# A nanobody against a Ref family nuclease

The target is a Ref family recombination enhancement nuclease from Yersiniaceae, or possibly one domain of it. The site combines an N-terminal helix and the loop that follows it with helices nearer the C-terminus.

Target sequence: MKKADEKHVRAVVELGCIACYLDSGQLETPAEVHHVRVGQGAAQRAGWKQVLPLCPDHHRLGMNGKIAIHRGAKTFAAKYGSEVELLQVVESLVNGGSHD

Starting nanobody (VHH): QVQLQESGGGLVQAGGSLRLSCAAAGRTSSILFAGWFRQAPGKEREFVGTMLWDVSYTYYADSVKGRFIISRDNAKNTVYLQMNSLKPEDTAVYYCAATEYGRGSPYQPDYWGQGTQVTVSS

Computed backbone of the complex, before any changes:
């Protein structure tokens, strides 16, 4: 993994769970890396740029009233948007301090 | 600083449609989110929806999802709220709101407009 990819993944994880952020505006909820598999139109986004930060509940467990993407991808997308859309949100938040 | 001015409010019958506009002025390059809140009489101000300023991502409260559409005209620094299938429960003062870069969130905007009244009659 290139150093630029490691830096990107670290920045994404440090944002915290993107679904918690959309639910309540809370940043920095501890997050896991969710690897996005996008369709034909996104082949060049494979690898380390296609990661979403999700807490364990939104990623896998679905506890505490949360929708887990691994337990119901359609229900998750209906609430938060598609994985491609969420990658745009994450990119905007990672780059939100770019004026620095 | 950013100044926000809403327009387009009014009286509309249930089932009808209305489009609100929010013109942004000032340091608009600092905006991360732009969106809408509303406040009905006797209720707390509530989130309606938001849009990332530079991309087409939108996020809506469950009560309006599928009926309301937020969009932006990049050339005019203007955010729109298209309200369809309106219900009497949508009656409220609608506020445009913007969040700057940084630790901002769409639920804690940095700037507010003065509001525009929307009244949905049955």
């Amino acid at each position: 993994m290139k150093k630029a990819d490691e830096k990107h993944v670290r920045a994404v994880v440090e944002l915290g769970c993107i679904a918690c952020y959309l639910d309540s505006g809370q940043l920095e909820t501890p997050a896991e890396v969710h690897h996005v598999r996008v369709g034909q139109g996104a082949a060049q986004r494979a690898g380390w740029k296609q990661v979403l930060p999700l807490c364990p509940d939104h990623h896998r467990l679905g506890m505490n009233g949360k929708i887990a993407i691994h337990r119901g991808a359609k229900t998750f997308a209906a609430k938060y948007g598609s994985e491609v859309e969420l990658l745009q949100v994450v990119e905007s938040l990672v780059n939100g301090g770019s004026h620095d | 600083q950013v100044q926000l001015q809403e327009s387009g409010g009014g009286l509309v019958q249930a089932g009808g449609s209305l489009r609100l506009s929010c013109a942004a002025a000032g340091r608009t390059s600092s905006i991360l989110f732009a969106g809408w809140f509303r406040q009905a009489p006797g209720k707390e101000r509530e989130f309606v929806g938001t849009m990332l300023w530079d991309v087409s991502y939108t996020y809506y409260a469950d009560s309006v999802k599928g009926r309301f559409i937020i969009s932006r005209d990049n050339a005019k620094n203007t955010v729109y709220l298209q309200m369809n299938s309106l219900k009497p429960e949508d009656t409220a003062v609608y506020y445009c709101a913007a969040t700057e870069y940084g630790r901002g969130s769409p639920y804690q905007p940095d700037y507010w407009g003065q509001g525009t009244q929307v009244t949905v009659s049955s």

Numbering runs sequentially along each chain, not by an antibody scheme. Every structure and binding effect here is a computer prediction, not a measurement.

At the start, the binder's CDR3 lies along target Tyr21 to Gly25, and its CDR1 also meets that tyrosine. CDR2 covers a largely hydrophobic patch that includes target Leu22, Tyr80, Leu86 and Val89. Each variant is compared with the baseline, the best design so far.

## CDR3 and the edge of CDR2

The first variant pairs R103N with Y107F in CDR3. Binder Arg103 only grazes target Leu27, whereas binder Tyr107 rests along target Leu22 to Gly25 and hydrogen-bonds to the backbone of Leu22 and Asp23. The variant ranks far worse, and the model cannot place it reliably. Phenylalanine lacks tyrosine's hydroxyl, so lost hydrogen bonding is a plausible cause, although R103N may contribute.

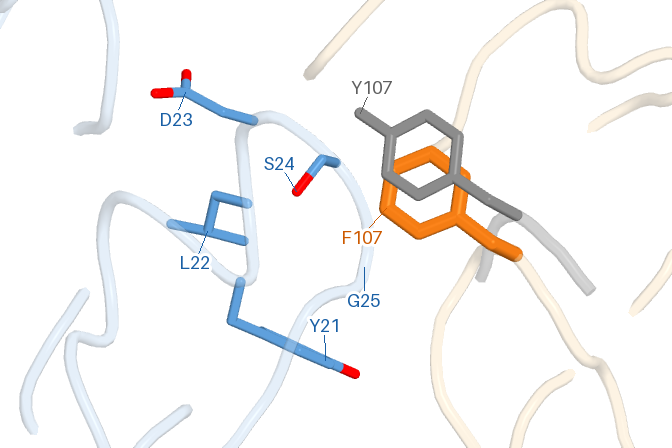
Y107F beside target Tyr21 to Gly25, with the old side chain gray, the new one orange and target residues blue. These views use one predicted model apiece and draw its polar contacts as dashes; the description keeps to bonds found in a majority of the models.

D54N and V55A remove a negative charge and shorten a side chain in CDR2, where neither original residue has a steady target contact. By the model, this variant is more likely to bind, and it becomes the baseline. Binder Asn54 still has no steady partner, Ala55 brushes target Gln88, and binder Leu52 now rests against that glutamine too. The loop may settle more comfortably on the helix, but neither mutation can be credited alone.

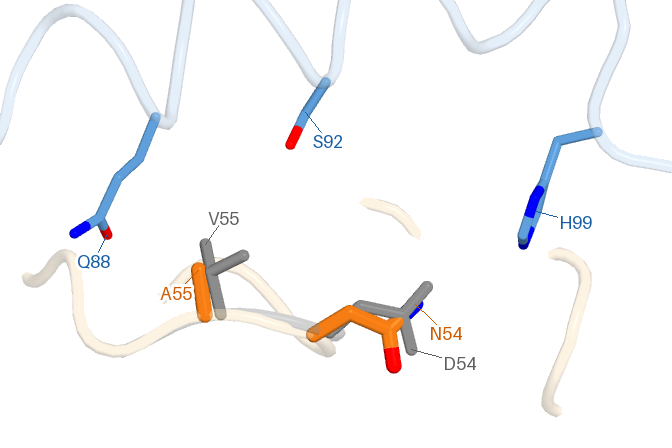
D54N and V55A, with target Gln88, Ser92 and His99.

Next, A55G removes the methyl group that brushes target Gln88, while Y107F removes the hydroxyl facing the target backbone at Leu22 and Asp23. The pair ranks far worse and yields no dependable complex. The same result with a different partner mutation strengthens the suspicion that Y107F is costly.

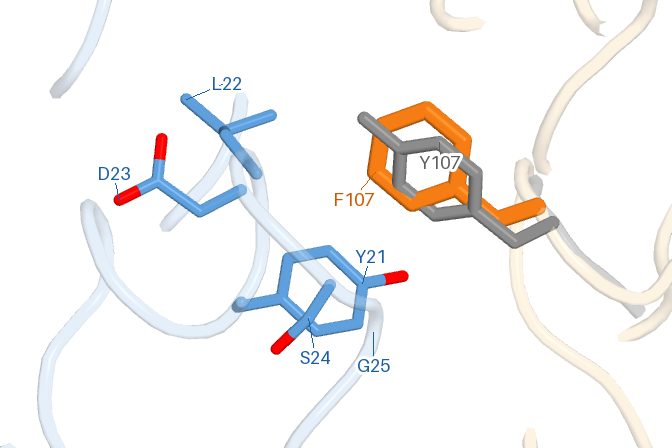
Y107F superimposed on the baseline's pose, with target Tyr21 to Gly25.

L52W and S56L both enlarge CDR2. Binder Leu52 sits against target Gln88, Val89 and Ser92, and binder Ser56 just reaches target Gln88. The model finds this variant far less likely to bind and gives it no settled position. An indole may be too bulky for the space leucine fills against the helix, though the effect of S56L cannot be separated.

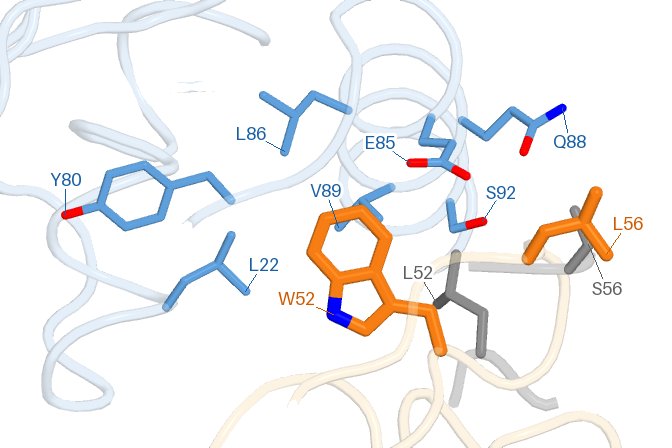
L52W and S56L, with target residues including Gln88, Val89 and Ser92.

## Around target Tyr21 and Leu22

L32I alters a CDR1 residue in glancing contact with target Tyr21, Ser92 and Leu93, and S105L replaces a CDR3 serine lying against target Tyr21 and Gly25. Together they rank far worse. Without a trustworthy structure, it is unclear whether the altered branching or the loss of a small polar residue is responsible.

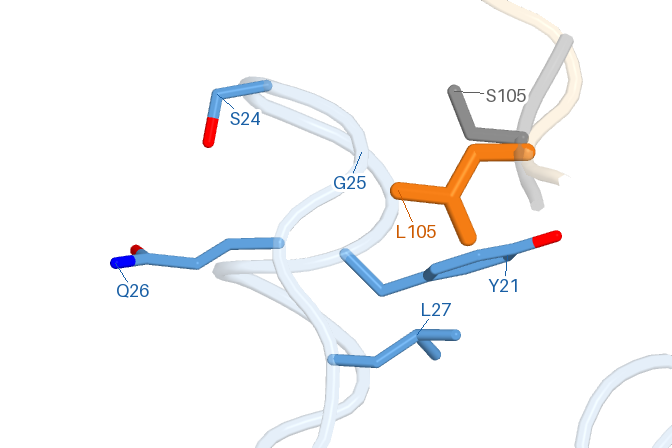
S105L overlaid on the baseline's pose, with target Tyr21 and Ser24 to Leu27.

Y59V shortens a CDR2 residue that covers target Leu22 and Tyr80, while S105M lengthens the one beside target Tyr21 and Gly25. Binding is far less likely, by the model, and no clear arrangement emerges. Valine probably cannot span the surface the aromatic ring covers, but the methionine may also matter.

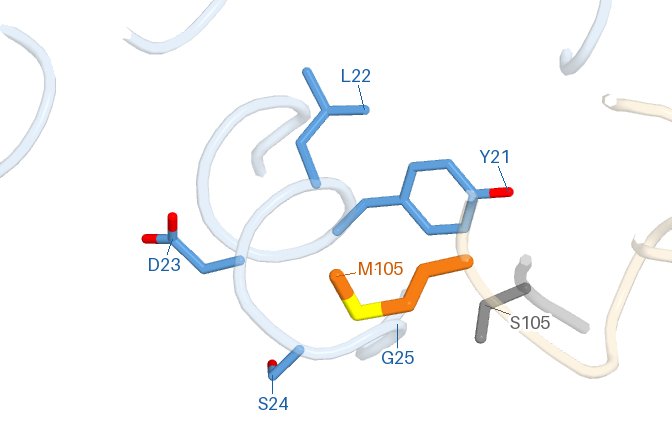
S105M alongside target Tyr21 to Gly25.

Another variant combines G104Y with Y107R. The backbone of binder Gly104 hydrogen-bonds to target Tyr21, and binder Tyr107 holds target Leu22 to Gly25. It ranks far worse, with its placement uncertain. A flexible, charged arginine may be a poor substitute for a flat ring, although the new bulk at binder position 104 is another candidate.

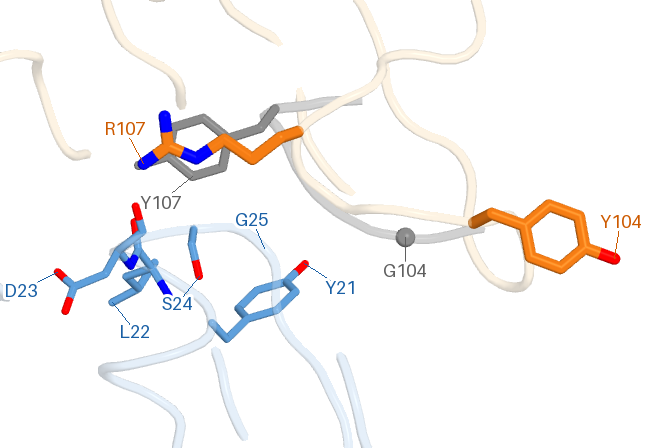
G104Y and Y107R superimposed on the baseline's pose, with target Tyr21 to Gly25.

Y101R and Y107F change the CDR3 tyrosines that rest on target Gly96 and on target Leu22 to Gly25, respectively. This variant is far less likely to bind, by the model, and has no convincing docked structure. Y107F has now accompanied a large decline with three different partners, making the missing hydroxyl the simplest common explanation.

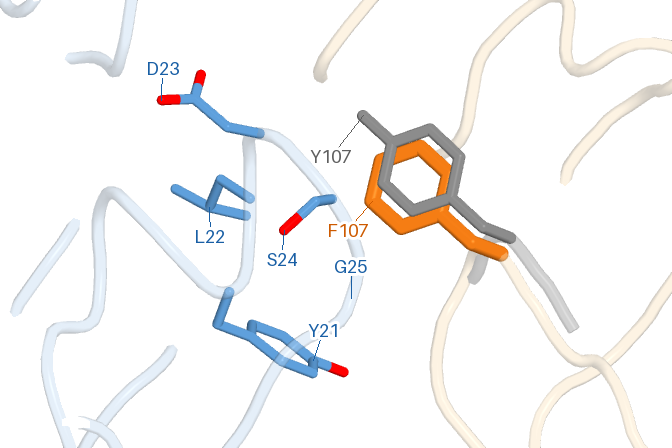
Y107F in the variant that also carries Y101R, with target Tyr21 to Gly25.

G104R and P106L replace the binder glycine whose backbone bonds to target Tyr21 and the proline that leans on the same residue. The variant ranks better, and both mutations join the baseline. Binder Arg104 lies against target Leu27. Binder Leu106 contacts target Tyr21, Leu22 and Gly25, and forms a main-chain hydrogen bond with that glycine. In exchange, binder Ser105 leaves target Gly25 and binder Tyr107 loses its bond to target Asp23. Leucine offers a longer hydrophobic reach and a backbone NH that proline lacks, which may explain part of the gain, though neither mutation is tested alone.

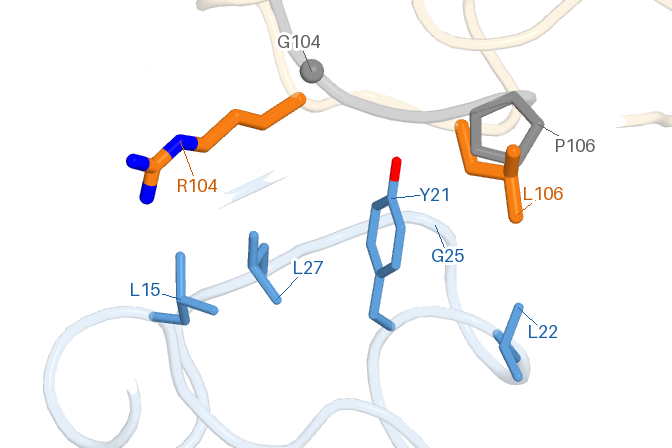
G104R and P106L, with target Leu15, Tyr21, Leu22, Gly25 and Leu27.

## The target's helices and adjoining loop

Y59W enlarges the CDR2 ring that covers target Leu22 and Tyr80 and, in this baseline, hydrogen-bonds to the backbone of that leucine. With it comes Y101R, at the contact with target Gly96. The model rates the variant more likely to bind, and it becomes the baseline.

Binder Trp59 keeps the tyrosine's contacts and adds target Lys79, while binder Arg101 stays on target Gly96. Binder Arg103 gains a salt bridge with target Glu28 and a hydrogen bond to the backbone of target Glu14, and binder Ser105 returns to target Gly25. Binder Ser56 and Tyr57 lose their backbone bonds to target Gln88, and binder Arg104 leaves target Leu27. The broader ring and the new charge pairing may both help. The result also suggests that Y101R was not the main liability when paired with Y107F.

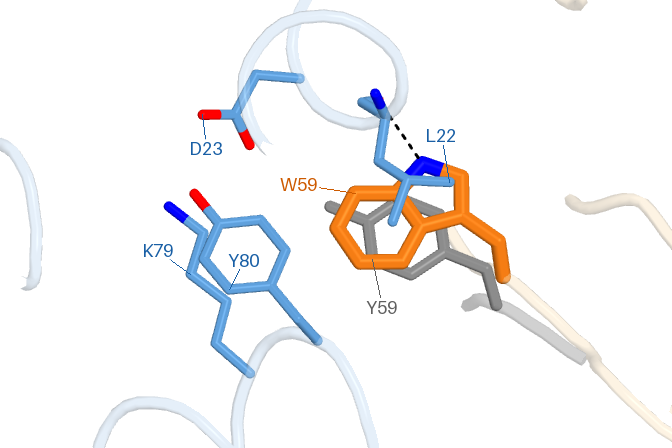
Y59W, with target Leu22, Asp23, Lys79 and Tyr80.

G102S adds a side chain where CDR3 skims target Leu93 and Gly96. Y107I replaces the ring along target Leu22 to Gly25, which in this baseline again bonds to the backbone of target Asp23 as well as Leu22. The variant ranks far worse and cannot be positioned with confidence. Isoleucine has neither a flat face nor a side-chain donor, a likely handicap, although losing glycine's flexibility could also count.

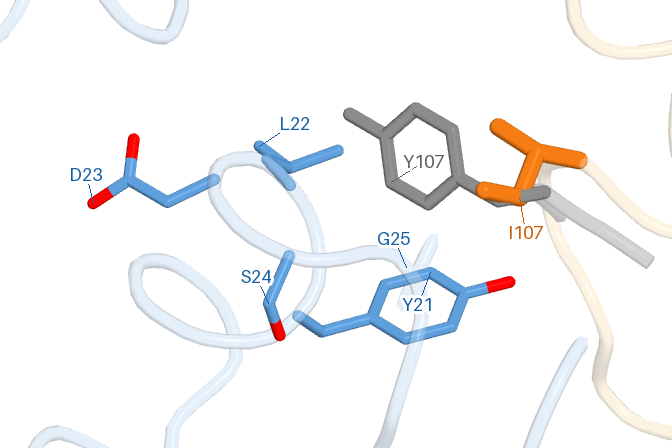
Y107I next to target Tyr21 to Gly25.

S105R and L106I alter neighbors in CDR3. Binder Ser105 touches target Gly25, while binder Leu106 contacts target Tyr21 and Leu22 and bonds to that tyrosine through its own backbone. The ranking is about the same, so the baseline stays. Binder Arg105 only grazes target Tyr21, and binder Ile106 packs against that residue alone. Binder Arg103 loses its links to target Glu14 and Glu28, and binder Tyr107 its bond to target Asp23. However, binder Arg104 now meets target Leu27 and Leu93 and bonds to the latter's backbone, so gains may offset losses.

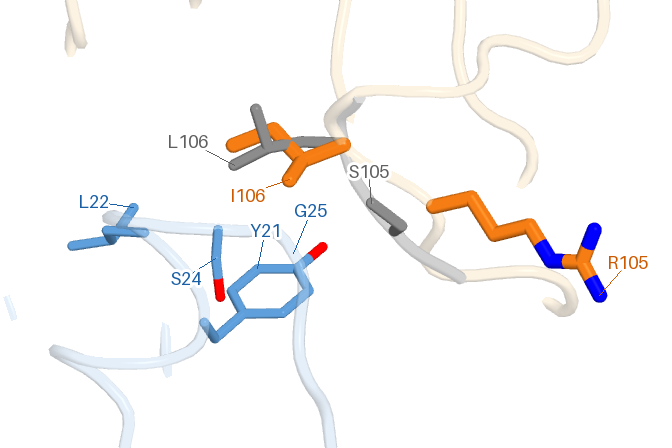
S105R and L106I, with target Tyr21, Leu22, Ser24 and Gly25.

S105Q and Y107N put amides in place of the binder serine on target Gly25 and the binder tyrosine along target Leu22 to Gly25. By the model, the result is far less likely to bind, and its orientation is unresolved. Asparagine can donate hydrogen bonds but is probably too short to stand in for tyrosine. The glutamine's share is unknown.

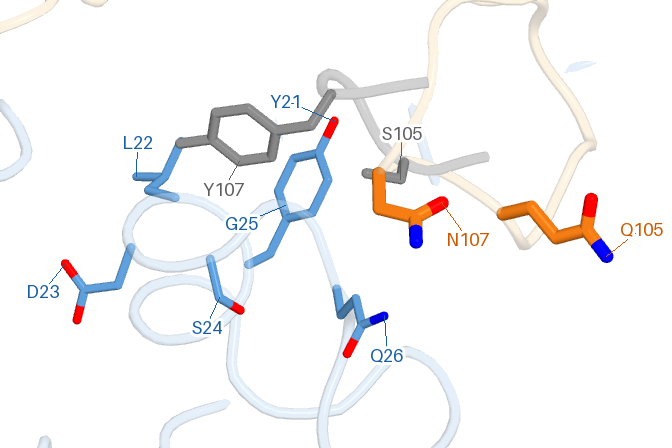
S105Q and Y107N, with target Tyr21 to Gln26.

## Contacts across the three CDRs

F33K replaces the CDR1 ring that rests on target Tyr21, and R101Y restores tyrosine at the contact with target Gly96. This combination ranks far worse, leaving no reliable complex to inspect. Since earlier baselines tolerate binder Tyr101, the likelier cause is the exchange of an aromatic contact for a charged lysine.

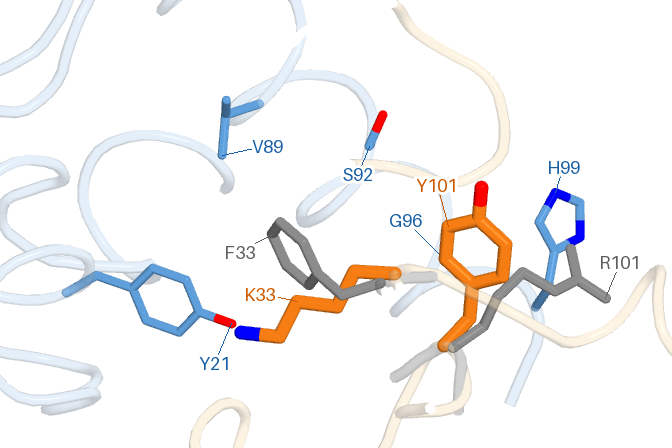
F33K and R101Y overlaid on the baseline's pose, with target Tyr21, Val89, Ser92, Gly96 and His99.

W59Y returns to the smaller ring where binder Trp59 covers target Leu22, Lys79 and Tyr80, and R104V changes a residue whose backbone bonds to target Tyr21. The variant is less likely to bind, by the model. Binder Tyr59 still touches target Leu22 and Tyr80 but lacks the hydrogen bond and the contact with target Lys79. Binder Val104 keeps its backbone bond and adds target Leu27 and Leu93, while binder Arg103 loses its links to target Glu14 and Glu28. The added hydrophobic contact apparently does not repay these losses.

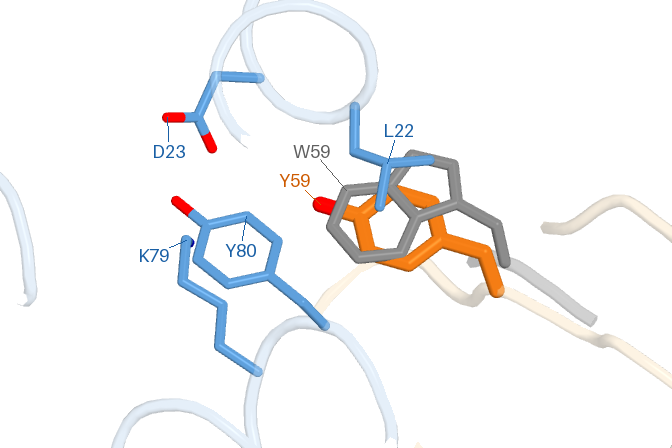
W59Y, with target Leu22, Asp23, Lys79 and Tyr80.

S105Y and Y107R place a ring at the contact with target Gly25 and remove the one lying along target Leu22 to Gly25. The variant ranks far worse. Binder Tyr105 meets target Gln26, and binder Arg107 preserves the bonds to the backbone of target Leu22 and Asp23 but packs only against target Gly25. The salt bridge from binder Arg103 to target Glu28 disappears, as does the bond from binder Arg104 to target Tyr21. Hydrogen bonding at binder position 107 may therefore be insufficient without the ring's packing, though S105Y could share the blame.

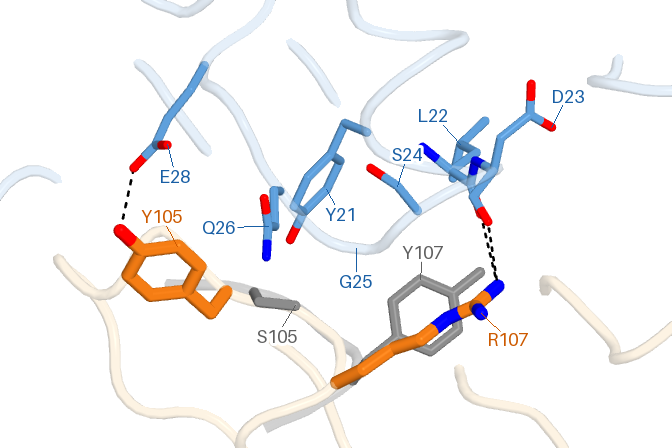
S105Y and Y107R, with target Tyr21 to Gln26 and Glu28.

L52Y introduces a ring where binder Leu52 fits against target Gln88, Val89 and Ser92, and S105L replaces the serine on target Gly25. The model judges binding far less likely and finds no secure placement. As with L52W, an aromatic side chain may crowd the helix, but S105L also appears in an earlier steep decline, so the cause remains open.

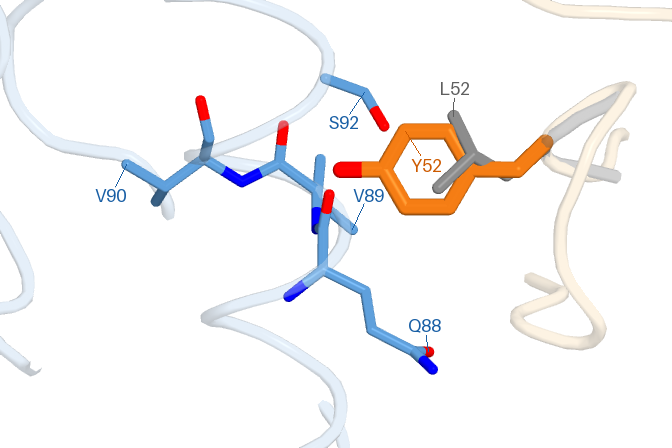
L52Y superimposed on the baseline's pose, with target Gln88, Val89, Val90 and Ser92.

## The interface as a whole

The best design carries D54N, V55A, Y59W, Y101R, G104R and P106L. It ranks far better than the start, and its interface is predicted with confidence.

Its sequence is: QVQLQESGGGLVQAGGSLRLSCAAAGRTSSILFAGWFRQAPGKEREFVGTMLWNASYTWYADSVKGRFIISRDNAKNTVYLQMNSLKPEDTAVYYCAATERGRRSLYQPDYWGQGTQVTVSS

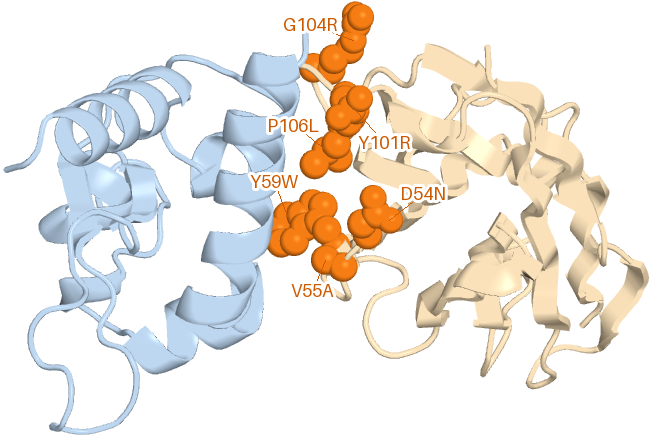
The final complex, with the target pale blue, the binder pale orange and side chains that differ from the start as orange spheres.

The predictions favor a binder that surrounds target Tyr21 and Leu22 with aromatic and aliphatic side chains while hydrogen-bonding to exposed target backbone. The clearest preference is for tyrosine at binder position 107, which supplies a ring and a hydroxyl together. Every variant replacing it ranks far worse, although each carries a second mutation. Binder Phe33 and Leu106 provide the hydrophobic cover for target Tyr21.

In CDR2, the favored set is an aliphatic Leu52, a neutral Asn54 with a small Ala55, and a broad, hydrogen-bonding Trp59. Binder Tyr57, never varied, spans target Leu22 and the C-terminal helices. In CDR3, the best design has arginines at 101, 103 and 104, with Arg103 paired to target Glu28, though one variant loses that salt bridge and ranks about the same.

The predictions argue against aromatic bulk at binder position 52, lysine at 33 and valine at 59, all judged from paired mutations. Serine is the safest choice at binder position 105, but arginine is tolerated there alongside L106I, so size alone does not appear to be the constraint.